Biochemist: The target is a DUF4313 domain-containing protein: MIMAKKVIKVGGCKFILLRWRDKWVFPLISYYLSGKDSPIYFALFSWNLKEGKFVRETTVTINFPKKPRGFCCQFVDTQNNGSSIIDWLVDNGFGLETKRSVTSGLTSYPEFYFVGGVNFHKYRRFCDDHPEISKFLRI

The starting design is a 117-residue nanobody: QLQLVESGGGLVQAGGSLRLSCTASGSTSSAGWFRQGPGKEREFVASISSDGSYTYYVDSVKGRFTISRDNAKNTLYLQMNSLKSEDTAVYYCAATAAGKKSGILLWGKGTRVTVSS

Here is the predicted structure of the unmutated complex.
């Protein structure tokens, strides 16, 4: 099944949006600076037409810099996003579950392998190649 | 808008040293260096906490590279020693603006480092 896509142009850049919870979102891929080997930061942004800015809807990843993590893996914040965010990531081609997790307090956070995802690479490359997209983010 | 400008790149022989600088137009929190070699994806090199008390390095540069910062000058440094041809890349400064909750890295334009022989 092919997931729905929408294209918008902002500042000369084409943003390919994906469907999430009845919203059109842009997956922003960046990095946490705490922890080894570029811990992946993954967040979903929607376009706010009134402000002319992308607004963060949620942060998908959660970072535990002192906890072990597989190469090119990151933990997913299922506490704030529900476990359905894992299904959304898989369905949209962002990778695979590793079946490992980290525990913080009473909460367990699953590990996700992003580098196996075709769409992860497409959005990561887009974000890497277009640092000017920061101009369109509500910071 | 926070701006980051790198300098100090150039051509150097293998085994040599080079010091990169990154000057920010305002205060930053966590900051770091990334690099992108020919035909490769951008990769993490080193990072430093906002007060300078914690540093992290990719394994391939440990013992050879040193990250530091001078917050009075809004400047981040990367001292690169014992350079290898594998270190050839465009080096990018990255930081988050102080006091922002976004967690989004802002990037400099990059400075080219070429290690010969």
């Amino acid at each position: 099944m092919i997931m729905a896509k929408k294209v918008i142009k902002v500042g000369g850049c084409k943003f390919i949006l994906l469907r999430w919870r009845d919203k059109w979102v842009f997956p922003l891929i960046s990095y946490y600076l705490s922890g080894k080997d570029s811990p992946i930061y993954f967040a979903l942004f929607s376009w706010n037409l009134k402000e002319g800015k992308f607004v963060r809807e949620t942060t998908v990843t959660i970072n535990f810099p002192k906890k072990p993590r597989g190469f090119c893996c990151q933990f997913v914040d299922t506490q704030n996003n529900g476990s359905s965010i894992i299904d959304w990531l898989v369905d949209n081609g962002f990778g695979l579950e590793t079946k490992r997790s980290v525990t913080s307090g009473l909460t367990s956070y699953p590990e996700f392998y992003f580098v196996g995802g075709v769409n992860f690479h497409k959005y990561r490359r887009f974000c890497d190649d277009h640092p000017e997209i920061s101009k369109f983010l509500r910071i | 808008q926070l701006q980051l400008v790198e300098s100090g790149g150039g051509l150097v022989q293998a085994g040599g040293s080079l010091r990169l600088s990154c000057t920010a137009s305002g205060s930053t929190s966590s900051a770091g260096w990334f690099r992108q070699g020919p035909g490769k994806e951008r990769e993490f090199v080193a990072s430093i906490s906002s007060d300078g008390s914690y540093t992290y390095y990719v394994d391939s540069v440990k013992g050879r590279f040193t990250i530091s910062r001078d917050n009075a000058k809004n400047t981040l440094y990367l001292q690169m020693n014992s350079l290898k041809s594998e270190d050839t890349a465009v080096y990018y400064c990255a930081a988050t603006a102080a006091g922002k909750k976004s967690g989004i890295l802002l990037w400099g334009k990059g400075t080219r480092v070429t290690v010969s022989s």

How does it sit, numbering each chain sequentially rather than by an antibody scheme?

Structural biologist: The complexes are computed models, so every structure and outcome is a prediction, not a measurement. Binder S30, F34, S47 and L105 gather around target loop residue L33. Binder I104 occupies a hydrophobic patch of target L28, Y41, F45 and L137, while binder W107 rests on target Y31 and P131. Binder E41 and R42 meet the target's helical R124 and D128.

Biochemist: Does S30T make this a weaker binder?

Structural biologist: Yes, it is predicted to be far weaker. Binder S30 lies against target L33, and with threonine no reliable pose emerges. The extra methyl may crowd that contact.

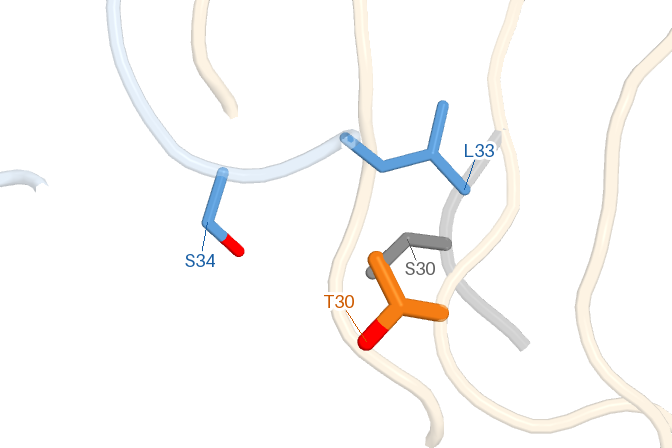
S30T beside target L33 and S34, with the old side chain gray, the new one orange and target residues blue. These views use one predicted model apiece and draw its polar contacts as dashes; the description keeps to bonds found in a majority of the models.

Biochemist: Is I104Y a gain-of-affinity substitution?

Structural biologist: No, it reduces predicted affinity. Isoleucine fits among target L28, Y41, F45 and L137, whereas the variant cannot be placed with confidence. Tyrosine may be too long or too polar for that patch.

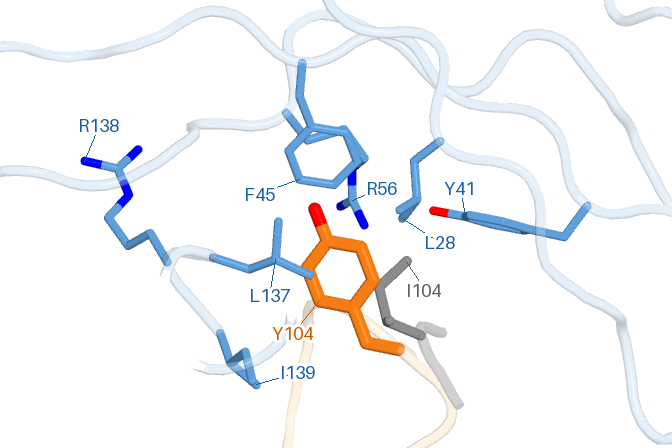
I104Y laid onto the earlier pose, near target L28, Y41, F45 and L137.

Biochemist: Would you expect S30E to help the binder engage?

Structural biologist: No, it should greatly hinder engagement. The modelled docking becomes uncertain, plausibly because a long, charged side chain suits target L33 poorly. Both replacements are bigger than serine, which suggests limited room.

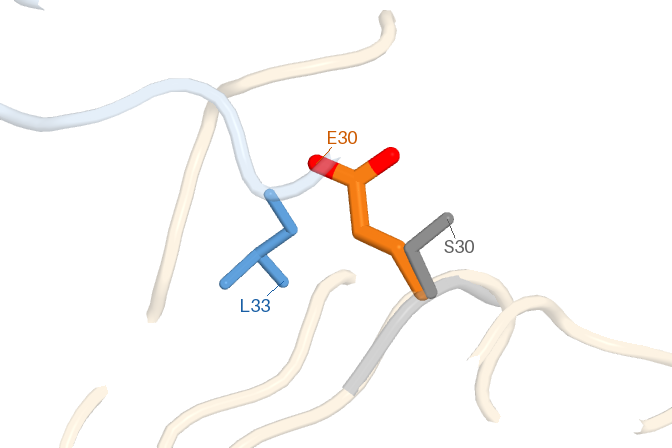
S30E laid onto the earlier pose, beside target L33.

Biochemist: Can you tell me whether S102Y+I104L weakens binding?

Structural biologist: Yes, sharply, in the prediction. The backbone of binder S102 hydrogen-bonds to target R56 and binder I104 fills the hydrophobic patch, but the variant has no dependable pose. Leucine branches differently and tyrosine adds bulk; either could be responsible.

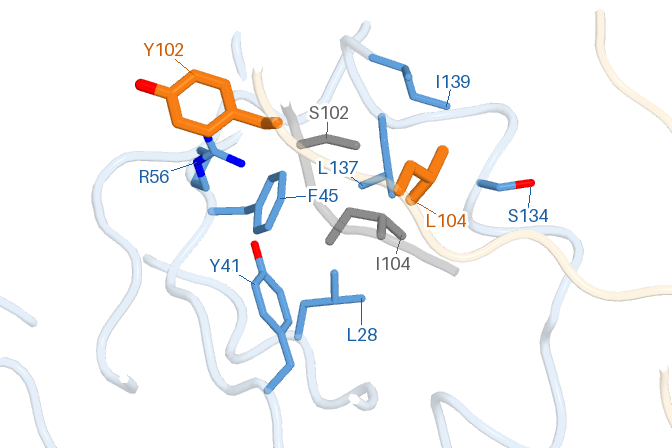
S102Y+I104L laid onto the earlier pose, near target Y41, F45, R56 and L137.

Biochemist: Does I104T+L105D+L106H gain affinity?

Structural biologist: No, computed affinity falls. Originally binder I104 fills its patch, L105 covers target Y31 and L33, and binder L106 grazes target S134 and I139. The variant's placement is unresolved. Making all three more polar probably sacrifices hydrophobic burial.

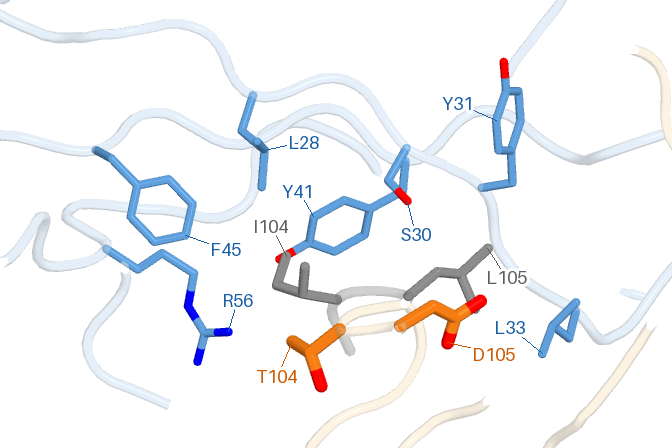
I104T and L105D laid onto the earlier pose, near target Y31, L33, Y41 and F45.

Biochemist: Would L106H alone help engagement?

Structural biologist: No, it is expected to hinder it badly. The leucine only brushes target S134 and I139, yet histidine leaves no convincing pose. Such light contacts don't explain so large a loss.

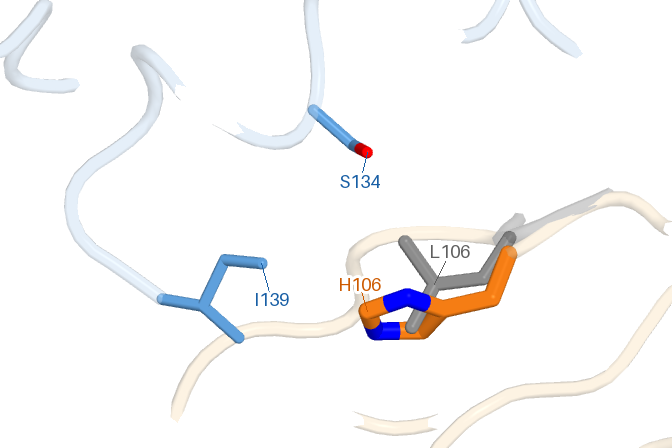
L106H laid onto the earlier pose, beside target S134 and I139.

Biochemist: Is the binder weaker with G32W?

Structural biologist: Yes, much weaker as modelled. Binder G32 just reaches target L33, and the variant has no clear docking. An indole probably needs space that glycine does not, at the interface or within the nanobody.

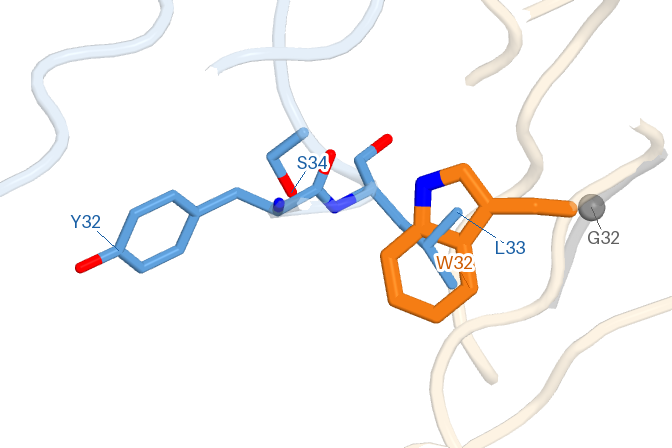
G32W laid onto the earlier pose, near target Y32, L33 and S34.

Biochemist: Does Y56G raise affinity?

Structural biologist: No, it lowers predicted affinity. Binder Y56 lies across target S34 and G35. Without the ring the pose is uncertain, suggesting that this cover helps hold the target loop.

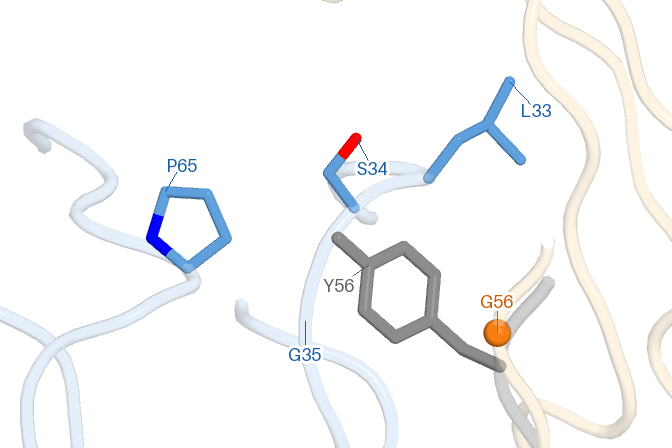
Y56G near target L33, S34, G35 and P65.

Biochemist: Should K101D help the binder engage?

Structural biologist: Yes, it is predicted to help, and it replaces the starting design as the running best. Binder K101 skims target R56, so removing a like charge may be useful, although the aspartate has no consistent contact here. The backbone of binder G103 gains a hydrogen bond to target S30, while binder S102 loses its bond to target R56 and binder W107 leaves target Y31.

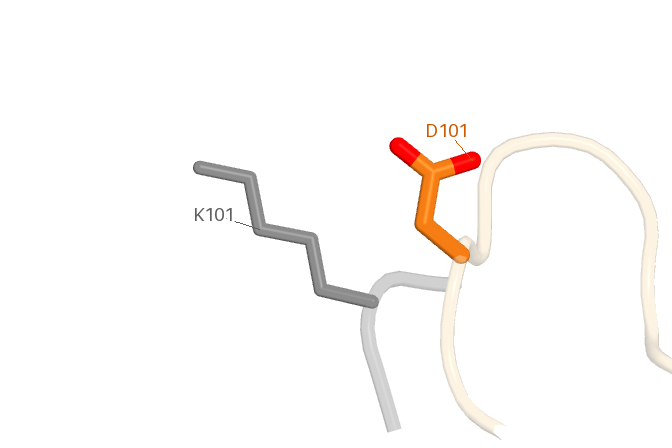
K101D with the old binder laid onto the new pose and no target residue close enough to draw.

Biochemist: With D101 in place, does S102E weaken binding?

Structural biologist: Not weaker; predicted to be stronger, in fact, so it joins the running best. The serine lies against target Y41, whereas glutamate meets target Y32, and binder I104 picks up packing on target L137. The glutamate forms no salt bridge, so the benefit may come from how the binder loop settles.

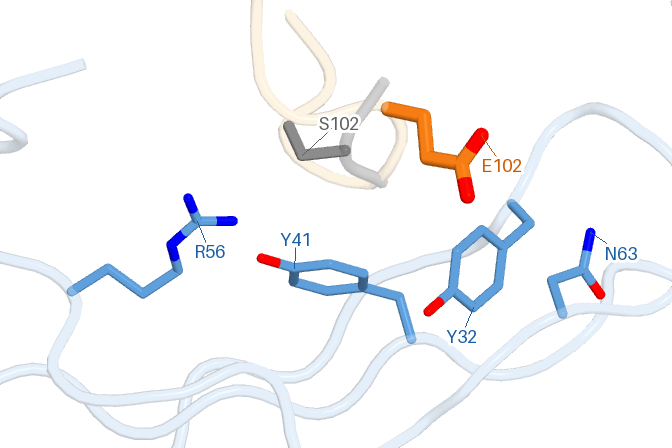
S102E among target Y32, Y41, R56 and N63.

Biochemist: Is Y56K+E102S a gain in affinity?

Structural biologist: No, computed affinity drops steeply. Lysine keeps the tyrosine's contact with target G35 but not S34, and serine gives up target Y32. Hydrogen bonds from binder Y54 to target K66 and binder D101 to target Y41 also vanish. This undoes a favorable substitution while removing a ring, so both may contribute.

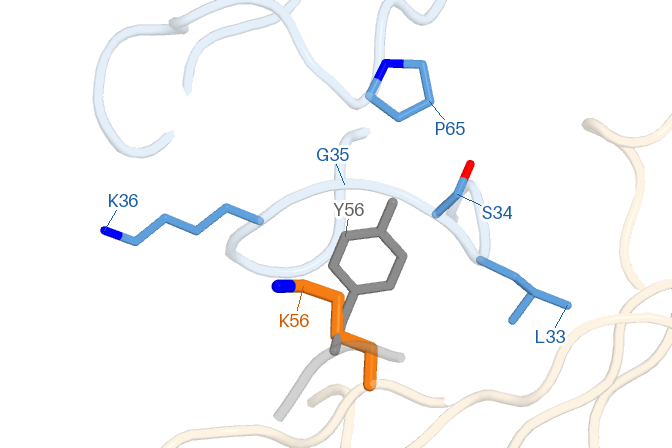
Y56K near target S34, G35 and K36.

Biochemist: Would you expect D101S+I104M to aid engagement?

Structural biologist: No, I would expect it to hinder. In the running best, binder D101 forms a salt bridge with target R56 and a hydrogen bond with target Y41; serine offers only a hydrogen bond to that arginine. Methionine retains the isoleucine's packing on target F45 and L137 but loses Y41. Either the charge or the shape could matter.

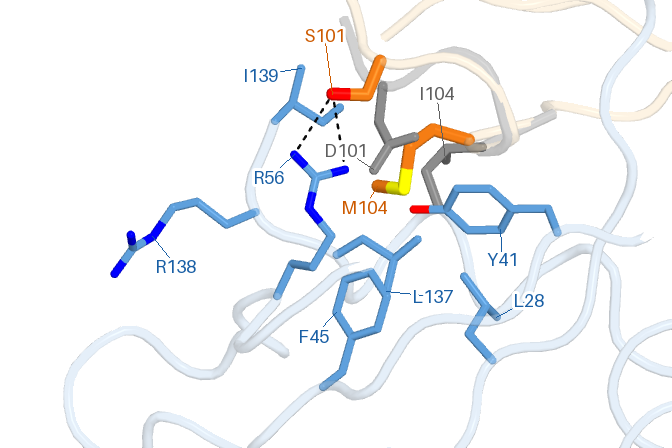
D101S+I104M near target Y41, F45, R56 and L137.

Biochemist: I wonder whether S47M+K100R makes a weaker binder.

Structural biologist: A stronger one, by prediction, and both substitutions enter the running best. Methionine gives up the serine's hydrogen bond to the backbone of target L33, merely grazing L33 and S34. Arginine loses the lysine's packing on target I139 and finds no regular partner. But the pose shifts: binder S30 and F34 leave target L33, binder Q36 hydrogen-bonds to target D129, and binder R42 gains contacts with target Y31 and D128. That repositioning may explain the gain.

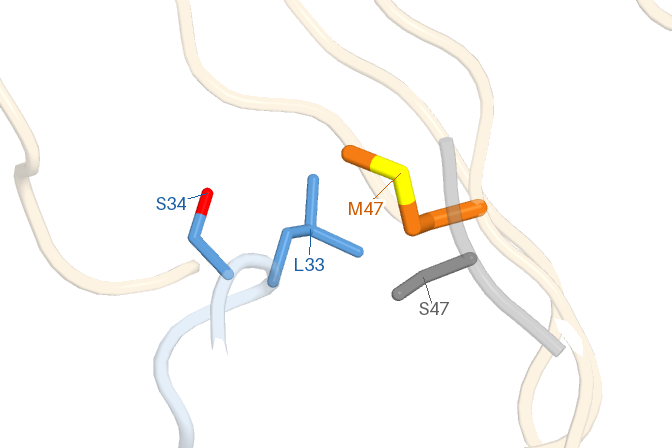
S47M beside target L33 and S34.

Biochemist: Does A31M+Y54R improve affinity?

Structural biologist: No, predicted affinity is about unchanged, and the running best stands. Binder position 31 only brushes target L33 with either side chain, and binder position 54 has no lasting contact either way. Hydrogen bonds from binder Q36 to target D129 and from the binder R42 backbone to target D128 disappear without evident net cost.

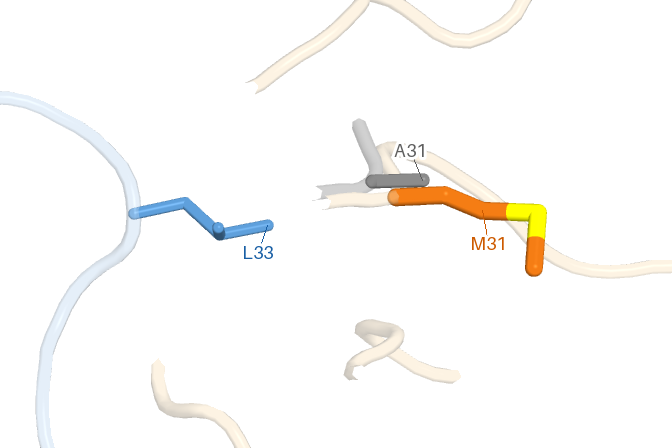
A31M beside target L33.

Biochemist: Would A31M+M47S+Y54R help engagement?

Structural biologist: Yes, the models say it should, and this becomes the running best. Binder M31 and S47 lightly touch target L33, binder R54 has no steady partner, and binder W107 gains a hydrogen bond to target S30. Only M47S separates this from the previous variant, so serine is preferred in this background, perhaps because it leaves more room beside the target loop.

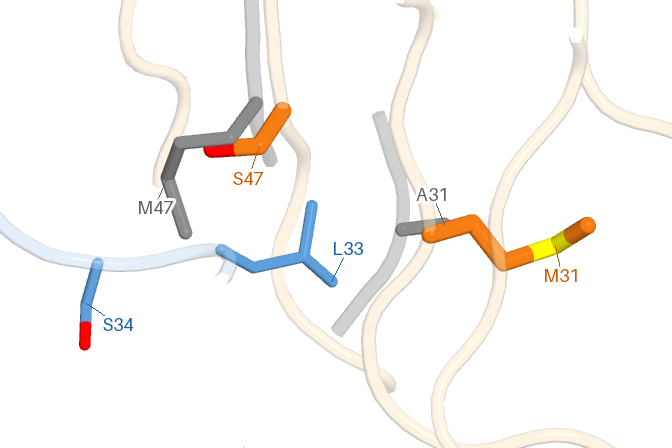
M47S and A31M beside target L33 and S34.

Biochemist: Does L105I make the binder weaker?

Structural biologist: Yes, far weaker in the prediction. By now binder L105 holds the hydrophobic patch, contacting target Y41, F45, L137 and I139, with a backbone hydrogen bond to target S134. With isoleucine the pose shifts, and the residue lies on target Y31 and L33 instead. The two are isomers, so branching next to the backbone probably fits this arrangement poorly.

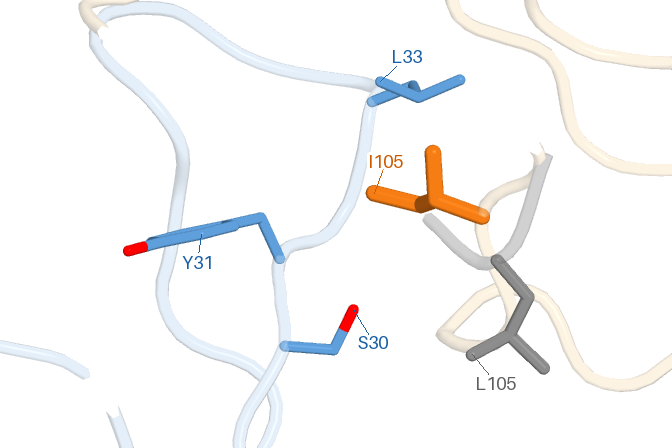
L105I with the old binder laid onto the new pose, near target S30, Y31 and L33.

Biochemist: Is M31W+I104T+L105S a gain-of-affinity combination?

Structural biologist: No, it greatly reduces modelled affinity. Binder I104 had covered target Y31 and L33, its backbone hydrogen-bonding to target S30 and Y31, while binder L105 filled the patch and M31 grazed target L33. The variant docks differently, and none of the new residues keeps a stable contact. Losing two hydrophobic anchors is a plausible cause, though tryptophan may contribute.

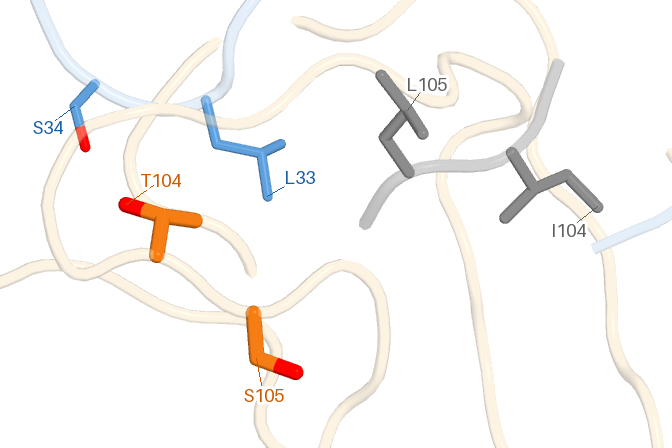
I104T and L105S with the old binder laid onto the new pose, near target L33 and S34.

Biochemist: Which design is best overall?

Structural biologist: The one carrying A31M+Y54R+K100R+K101D+S102E, predicted to bind far better than the start: QLQLVESGGGLVQAGGSLRLSCTASGSTSSMGWFRQGPGKEREFVASISSDGSRTYYVDSVKGRFTISRDNAKNTLYLQMNSLKSEDTAVYYCAATAAGRDEGILLWGKGTRVTVSS

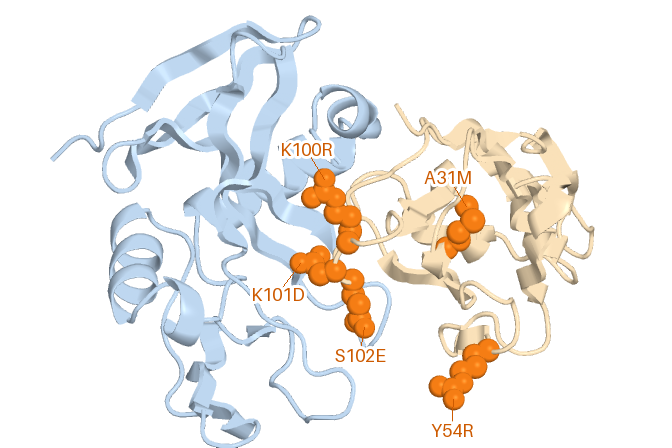
The whole final complex, target pale blue and binder pale orange, with side chains that differ from the start as orange spheres.

Biochemist: So what does this target want from a binder?

Structural biologist: The predictions favor a precisely shaped hydrophobic stretch at binder positions 104 to 107: isoleucine over target Y31 and L33, leucine among target Y41, F45, L137 and I139, another leucine against target I139, and tryptophan on target Y31 and P131. Backbone hydrogen bonds from this stretch reach target S30, Y31 and S134. Just before it, they favor acidic residues at binder 101 and 102, with D101 pairing with target R56. Binder Q36, E41 and R42 add polar side chains against target D129, R124 and D128, though no variant tests them.

Near the target's L33 loop, they favor small residues at binder 30, 32 and 47, and tyrosine at binder 56. They argue against crowding that loop, making the hydrophobic stretch polar, or assuming that isoleucine can stand in for leucine at binder 105.